The target is the anti-sigma F factor antagonist from Bacillota.

Target sequence: MATEYQVENRTLYVRLDGELDHHLAERVRHKCDVILKSYPIRDIEFDFKNTGFMDSSGVGMILGRYKQLKPLGGTVSVVNVNDVVKRIVHMAGLHKIINER

Starting nanobody binder, numbered sequentially along the chain: EVQLVESGGGLVQPGGSLTLSCAASGFSFRIKAGAWYRQAPGKKRELVAGISPGGGTKYMDSVKGRFTISRDNAKNSVYLQMNSLRAEDTAVYYCATEVPLPDDDDDSDDKLILWGQGTLVTVSS

In silico complex, binder last:
């Protein structure tokens, strides 16, 4: 399966597919950069429905998007996280800067 | 700037008609498939009709014979003619298209779906 990107209004929706490791994190970072050049994105939402784990590369990718959007007044959200990913979000301190749903 | 803008929604009585329009900017519909989706409150967004670059069309079963999707490449637009409207057609209608993304790892078939903001259709007496 492939990562799916959707743009609606000023929100970029990213449905992750598979473990959010170094390879996926770099691909998602690159695609987000390309999309943000072409579309007026304020907010990004990462959907973890098909992603049961992430490592430090995944954490870094999400943090990078937060830093990228913060000057624009934008936000980063994660949805459909399982208990493993939720624990990683909290252990990394991401819950202090992103929205969980 | 790349965007889709829907128009033509409104309030209409059962049995009435509406024409929805979807204008594209920043890219050409001539080489892209266009689609209309709809989403009623509390429901999943569902495909209503699609049109290929070659002009082939498809429809969900409940709208066949009542709705017609078409394109006008000169106006860079896709349309949905809705006739014999029913209360169950009430929804926000969205125009959508798929835009290819650059692939930097060969194994990726990642894609971008671009959505319009939607136009509300209410069918009510």
């Amino acid at each position: 399966m492939a990562t799916e990107y959707q743009v609606e209004n000023r929100t970029l929706y990213v449905r992750l597919d598979g473990e959010l490791d170094h390879h996926l994190a770099e691909r998602v970072r690159h695609k987000c950069d390309v999309i943000l050049k072409s579309y007026p994105i304020r907010d990004i939402e990462f959907d973890f429905k098909n992603t049961g784990f992430m490592d430090s590369s995944g954490v870094g990718m999400i943090l990078g998007r937060y830093k990228q959007l913060k000057p624009l007044g934008g936000t980063v959200s994660v949805v459909n996280v399982n208990d493993v990913v939720k624990r990683i979000v909290h252990m990394a301190g991401l819950h202090k800067i992103i929205n969980e749903r | 700037e790349v965007q889709l803008v829907e128009s033509g929604g409104g309030l209409v009585q059962p049995g009435g008609s509406l024409t929805l329009s979807c204008a594209a900017s920043g890219f050409s519909f001539r080489i892209k498939a266009g689609a209309w989706y709809r989403q009623a409150p509390g429901k999943k967004r569902e495909l209503v009709a699609g049109i290929s670059p070659g002009g082939g069309t498809k429809y969900m079963d409940s709208v066949k014979g009542r709705f017609t999707i078409s394109r006008d490449n000169a106006k860079n637009s896709v349309y949905l003619q809705m006739n014999s409207l029913r209360a169950e057609d009430t929804a926000v209608y969205y125009c959508a298209t798929e835009v290819p993304l650059p692939d930097d790892d060969d194994d990726s078939d990642d894609k971008l779906i671009l959505w319009g903001q939607g136009t509300l259709v209410t069918v009510s007496s």

Every structure here is computed, and every binding outcome is inferred from those structures rather than measured.

The first round makes P102Y in the binder's CDR3 loop, and the predicted effect is, in a word, neutral. Pro102 rests against target Val34 and hydrogen-bonds through its backbone to target Lys31. Tyrosine keeps neither contact, but binder Asp103 now meets target His30, which may compensate. The starting design remains the parent sequence, the best so far, on which each round builds and against which it is judged.

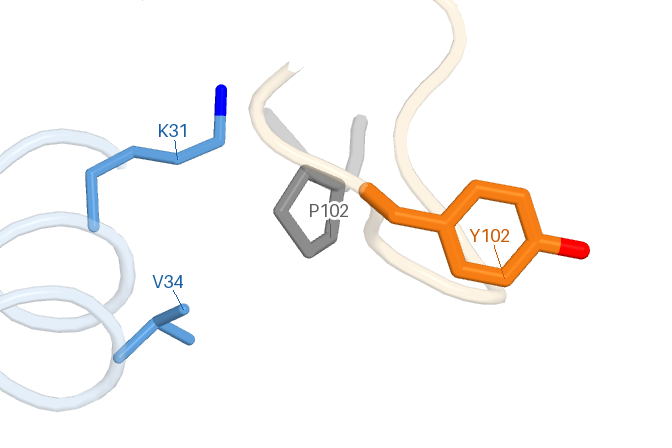
P102Y beside target Lys31 and Val34, with the old side chain gray, the new one orange and target residues blue. These views use one predicted model apiece and draw its polar contacts as dashes; the text follows the consensus of the predictions, so the two can differ.

The D103Y, L114E variant is predicted to bind the target far worse. Binder Asp103 only grazes target Lys31, whereas Leu114 lies against target Val7 and Tyr39. The variant cannot be placed reliably on the target. A charge on that hydrophobic patch is a plausible cause, though the two mutations are not separated.

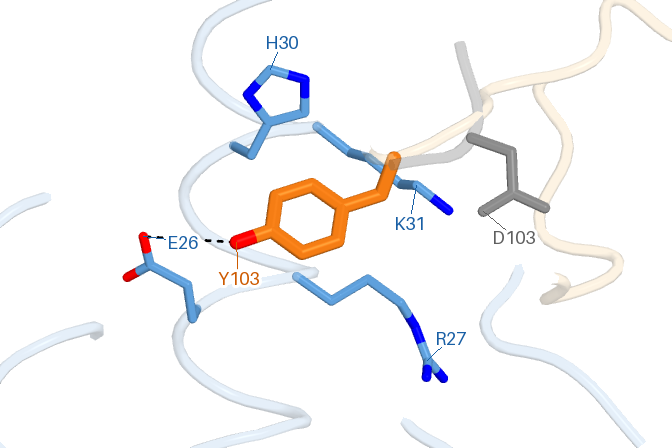
D103Y near target Glu26, Arg27, His30 and Lys31.

Variant L101D, D105W, L112M behaves in the prediction as a severely compromised binder. Leu101 sits against target Tyr5, Lys31 and Ile35; aspartate leaves that site, and the new Trp105 occupies it. Met112 keeps target Tyr5 and Tyr39 but trades Gln6 and Val7 for Ile35. Binder Glu1 and Pro102 also lose contacts, suggesting a costly rearrangement.

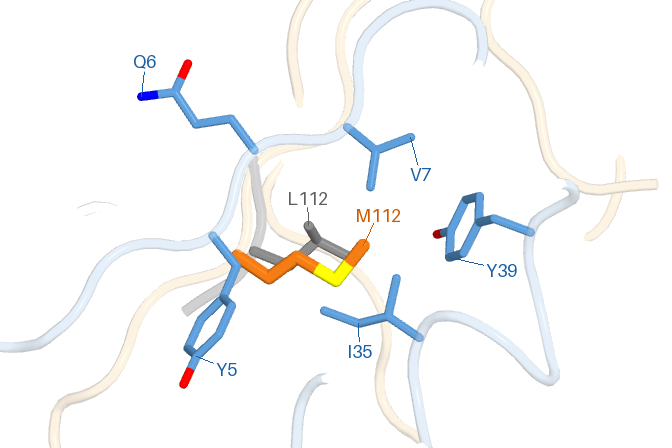
L112M among target Tyr5, Gln6, Val7, Ile35 and Tyr39.

For D110V, L112M and I113Y, the computed verdict is strongly detrimental. In the parent sequence, Asp110 forms a salt bridge with target Arg27, Leu112 nestles among target Tyr5, Val7 and Tyr39, and Ile113 pairs its backbone with target Tyr5 and Val7, as neighboring strands do in a sheet. With all three changed, no dependable complex emerges.

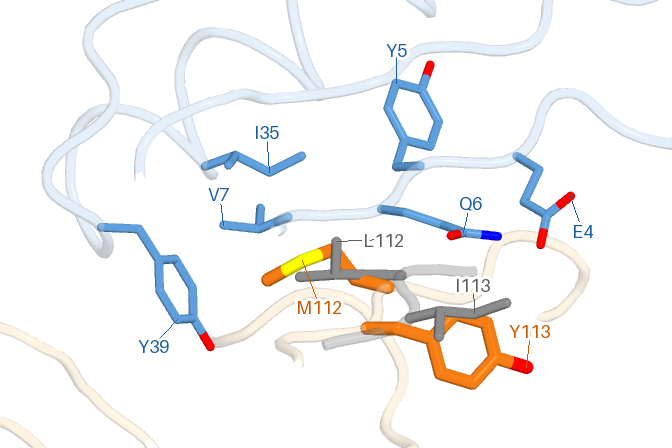
L112M and I113Y with target Glu4 through Val7, Ile35 and Tyr39.

With D104R, the binder's modelled hold on the target is essentially unchanged. Asp104 touches target His30; arginine finds no lasting partner, and binder Asp103 takes over the contact. Tolerance of a charge reversal suggests that this side chain contributes little. The parent sequence stays.

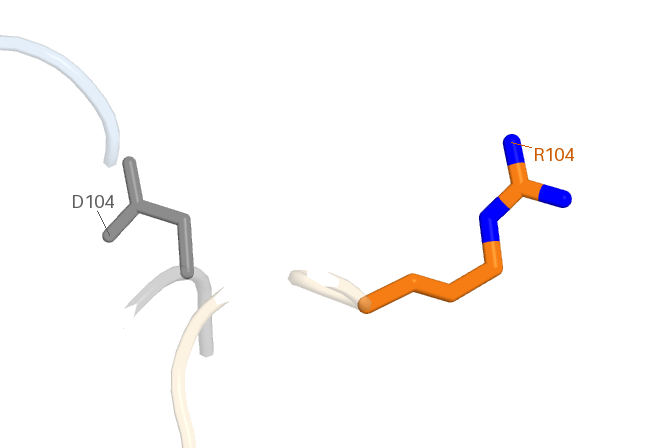
D104R, with the old binder laid onto the new pose and no target residue close enough to draw.

Summed up briefly, D109E, D110V and L112M together are predicted to be far worse. Binder Asp109 merely brushes target Ala2, and glutamate preserves its charge. No trustworthy pose is found, but suspicion falls on the other two mutations, which alter well-connected residues and also appeared together in an earlier large loss.

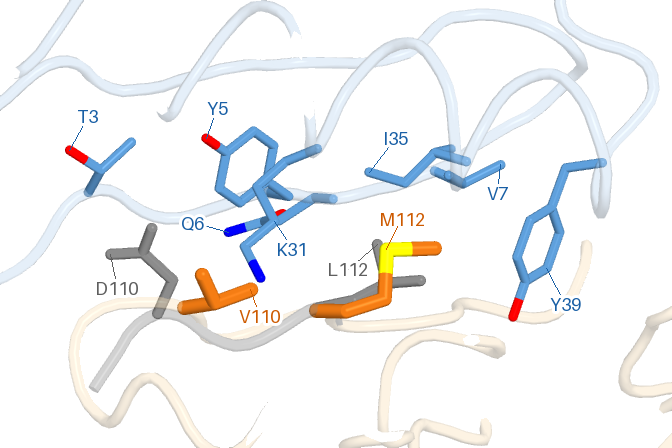
L112M and D110V with target residues including Thr3, Tyr5, Val7 and Tyr39.

The D110T, L112I, I113T variant is expected to bind much more weakly. Thr110 offers target Arg27 a hydrogen bond in place of the salt bridge and lets go of target Thr3. Ile112 adds target Ile35, while Thr113 keeps its backbone pairing but loses target Glu4. Binder Lys111 also loses its backbone bond to target Tyr5, so the paired strand may be fraying.

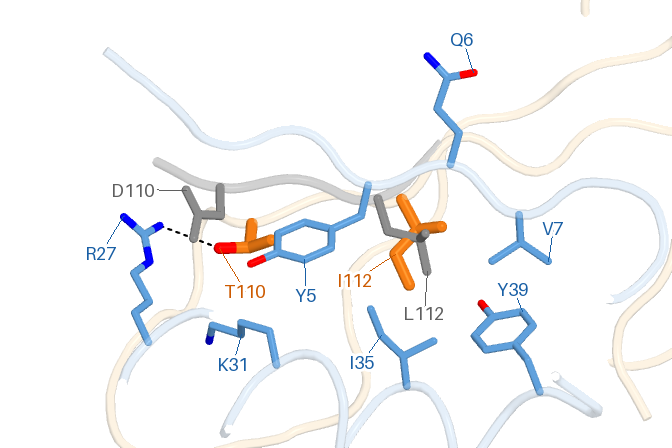
L112I and D110T with target residues including Tyr5, Arg27, Ile35 and Tyr39.

Variant P102A, L112I is modelled as a plainly weaker binder. Alanine gives up proline's contacts with target Lys31 and Val34, Ile112 exchanges target Gln6 for Ile35, and binder Asp110 loses its hydrogen bond to target Thr3. Isoleucine branches closer to the backbone than leucine and may fit less well, although either mutation could be responsible.

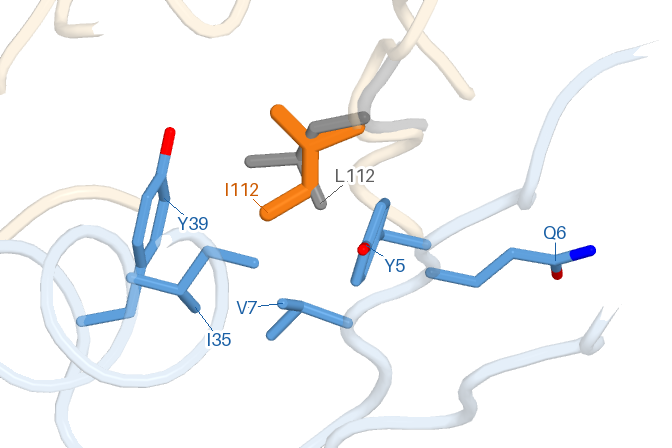
L112I among target Tyr5, Gln6, Val7, Ile35 and Tyr39.

For D110Y alone, the predicted verdict is highly detrimental. Binder Asp110 hydrogen-bonds to the backbone of target Thr3, lies against target Tyr5 and pairs with the charge of target Arg27. With tyrosine, the binder has no reliable placement. This round isolates position 110, and a large, neutral ring probably cannot replace a compact carboxylate there.

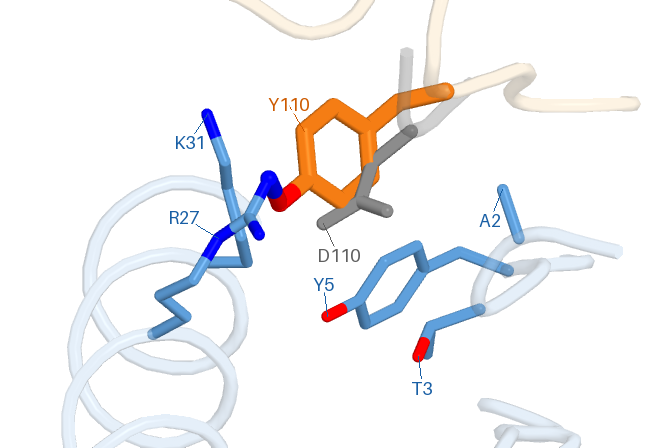
D110Y near target Ala2, Thr3, Tyr5, Arg27 and Lys31.

With D105W, the binder's predicted hold tightens. Asp105 has no steady partner, whereas tryptophan lies against target His30, perhaps usefully covering more surface. Binder Asp103 gains target Val34, but Leu101, Pro102 and Leu112 each give up an interaction, so the contacts explain the gain only partly. This variant becomes the parent sequence.

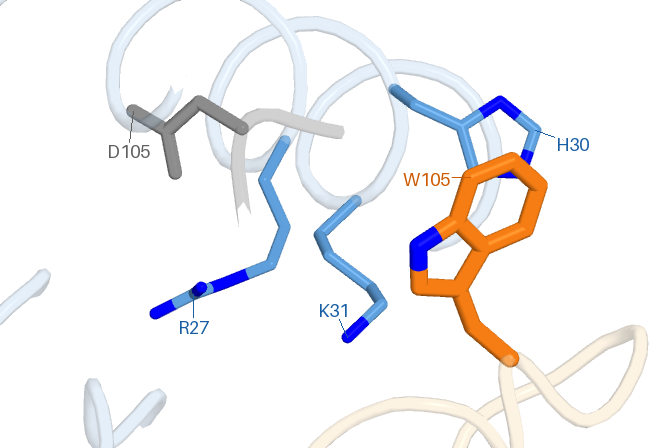
D105W near target Arg27, His30 and Lys31, with the old binder laid onto the new pose.

In short, the prediction for L112W with I113R is far worse. In the parent sequence, Leu112 touches target Tyr5 and Tyr39, and Ile113 lies across target Glu4 and Gln6. The variant yields no convincing complex. Tryptophan may be too bulky, or arginine may pack poorly along the strand.

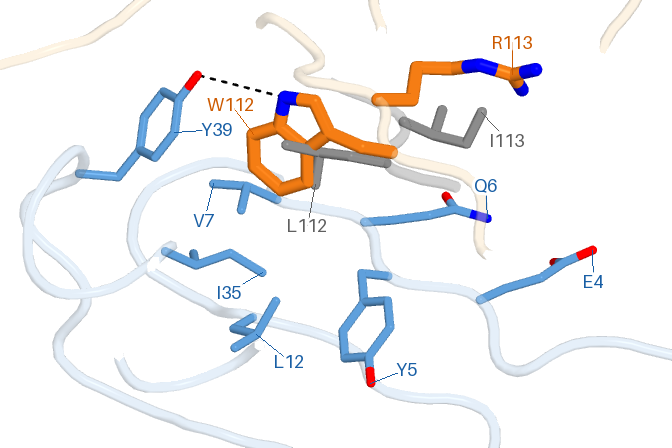
L112W and I113R with target Glu4 through Val7, Leu12, Ile35 and Tyr39.

The D103L, I113Y variant is computed to bind far less well. Binder position 103 shifts from target Val34 to His30, while Tyr113 retains isoleucine's packing partners and backbone bonds. These modest contact changes do not explain so large a loss.

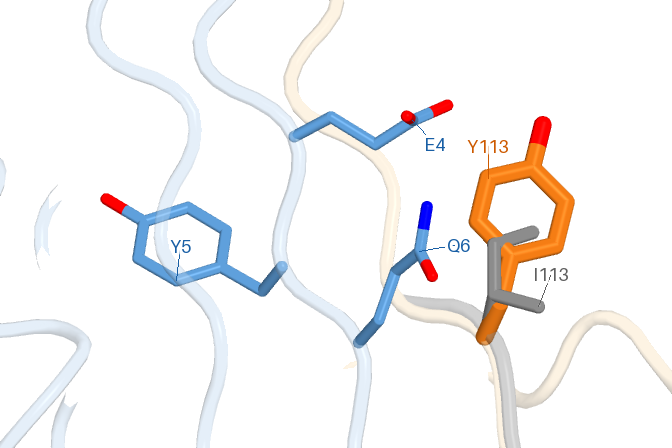
I113Y beside target Glu4, Tyr5 and Gln6.

Variant G56S, L101F behaves as an improved binder in the prediction. Position 56, in CDR2, makes no lasting target contact either way. Leu101 at this stage touches target Lys31 and Ile35; phenylalanine keeps both and reaches target Tyr5, while binder Leu112 gains target Ile35. The aromatic ring plausibly fills this patch better, though its effect is not isolated. Both mutations join the parent sequence.

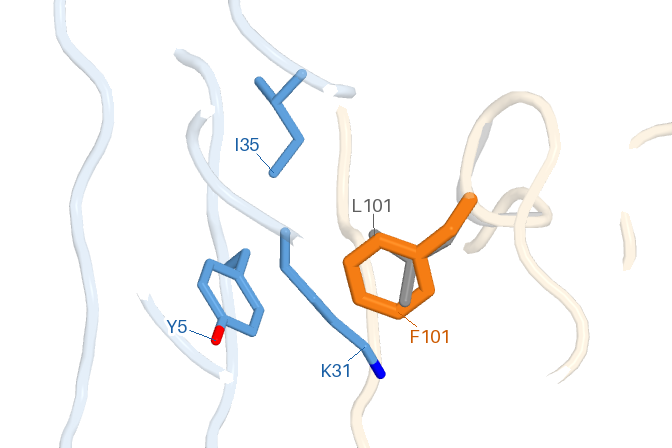
L101F beside target Tyr5, Lys31 and Ile35.

On S108R with I113P, the computed verdict is severely detrimental. Binder Ser108 touches target Arg27 and hydrogen-bonds to target Lys31, so arginine would bring like charges together. Proline lacks the amide hydrogen that binder Ile113 can donate in strand pairing. Either could explain why no credible pose is found.

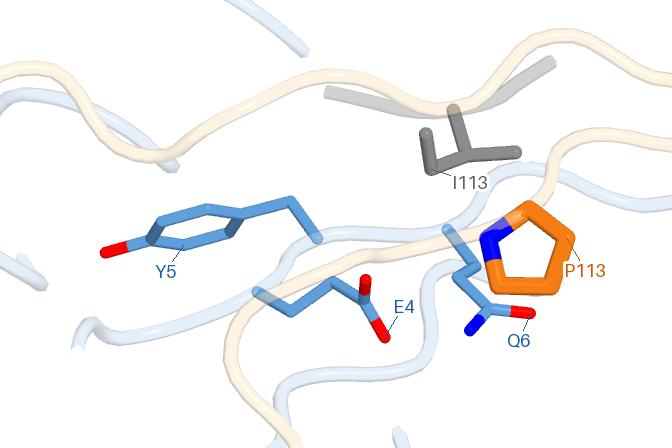
I113P beside target Glu4, Tyr5 and Gln6, with the variant laid onto the earlier design's pose.

With F101D and I113F, the modelled grip loosens sharply. Asp101 forms a salt bridge with target Lys31 but abandons the ring's packing against target Tyr5 and Ile35. Phe113 keeps isoleucine's contacts, and binder Pro102 loses target Ser38. The charge pair seems a poor exchange for hydrophobic burial, although the larger residue at 113 may also cost something.

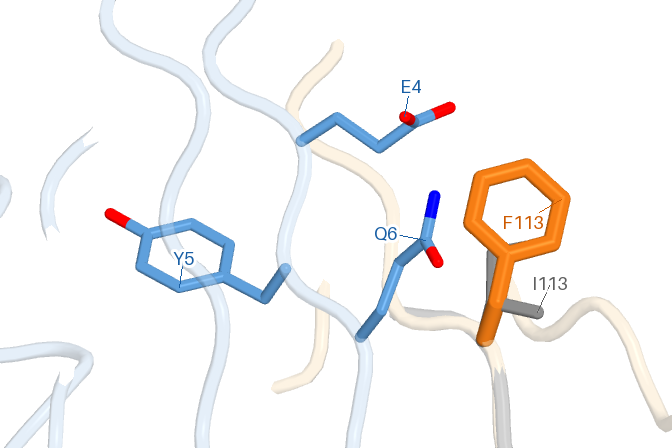
I113F beside target Glu4, Tyr5 and Gln6.

If one word must cover F29V, A33S and W105D, the prediction is better. In CDR1, position 29 still only skims target Tyr39, and position 33 still has no steady target contact. Trp105 has no stable partner in the current parent sequence, while the restored aspartate forms a salt bridge with target Lys31, replacing one from binder Asp106. Binder Asp103 also gains a hydrogen bond to target His30. The preference at 105 may thus depend on the surrounding loop, but no single mutation can take the credit. All three are carried forward.

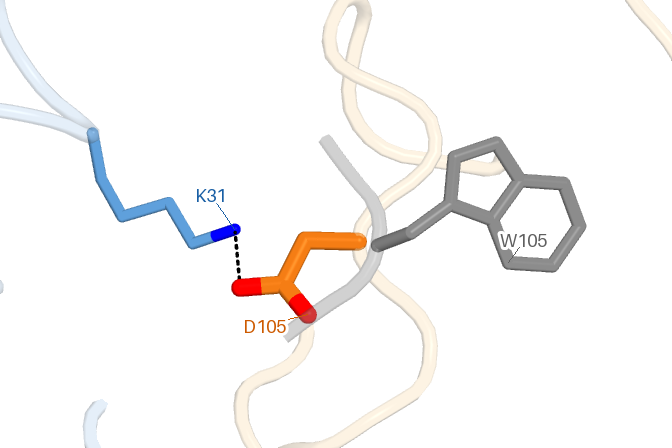
W105D beside target Lys31.

The P102V, D109F, L114E variant is predicted to bind far worse. Binder Pro102 rests on target Val34 and Ser38, Asp109 hardly reaches target Ala2, and Leu114 covers target Val7 and Tyr39. As in the earlier round containing L114E, no reliable complex forms, which strengthens the suspicion that this patch rejects a charge.

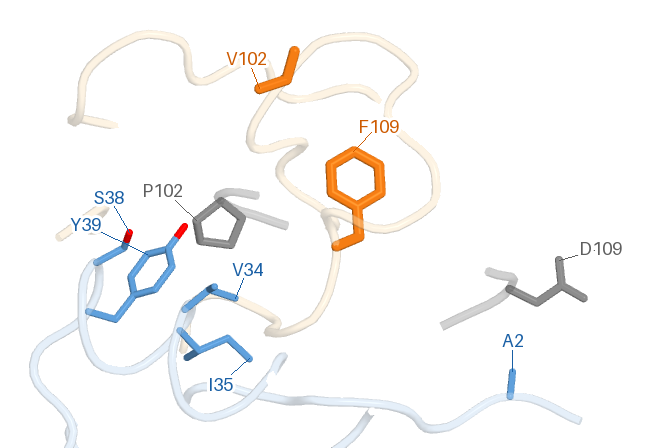
P102V and D109F near target Ala2, Val34, Ile35, Ser38 and Tyr39, with the variant laid onto the earlier design's pose.

Variant F101D, P102D, I113T is modelled as a badly compromised binder. Asp101 again swaps packing for a salt bridge with target Lys31, Asp102 scarcely meets target Val34 and Ser38, and Thr113 keeps its backbone bonds but loses target Glu4. The salt bridge from binder Asp105 disappears too. Lost nonpolar contact is a likely common thread.

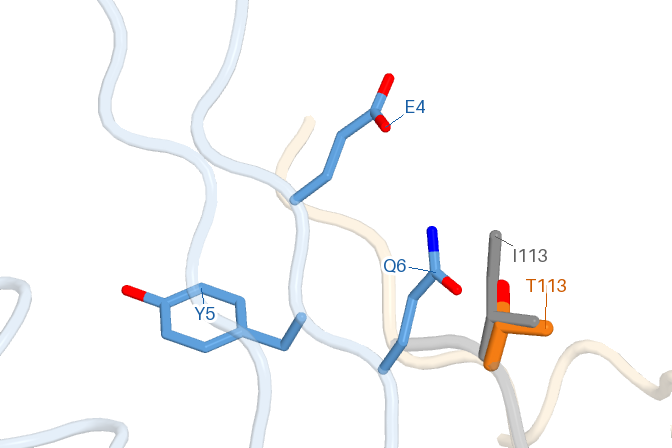
I113T beside target Glu4, Tyr5 and Gln6.

The best design overall comes from the F29V, A33S, W105D round. It differs from the start by F29V, A33S, G56S and L101F, and is predicted to bind far better, with a confidently modelled interface.

Final sequence: EVQLVESGGGLVQPGGSLTLSCAASGFSVRIKSGAWYRQAPGKKRELVAGISPGGSTKYMDSVKGRFTISRDNAKNSVYLQMNSLRAEDTAVYYCATEVPFPDDDDDSDDKLILWGQGTLVTVSS

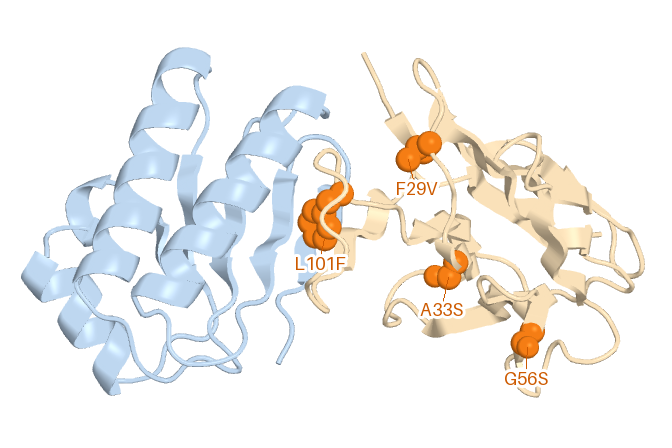
The final complex, with the target pale blue, the binder pale orange and side chains that differ from the start as orange spheres.

The predictions favor a binder that lays a strand alongside target Thr3 to Val7, using the backbones of Lys111, Ile113 and Trp115. Along that stretch they favor a small acidic side chain at 110 facing target Arg27, leucines at 112 and 114 for the target's hydrophobic surface, and isoleucine at 113. Of these, only Asp110 is tested alone.

Against the target helix, they favor a large hydrophobic residue at binder position 101, with phenylalanine spanning target Tyr5, Lys31 and Ile35, while binder Asp103 and Asp105 pair with that lysine's charge. Binder positions 102 and 104 each tolerate the single mutation tried. The changes to avoid, judging mostly from combined mutations, are acidic residues at 101 or 114, loss of Asp110, and replacement of Leu112 or Ile113, even by similar side chains.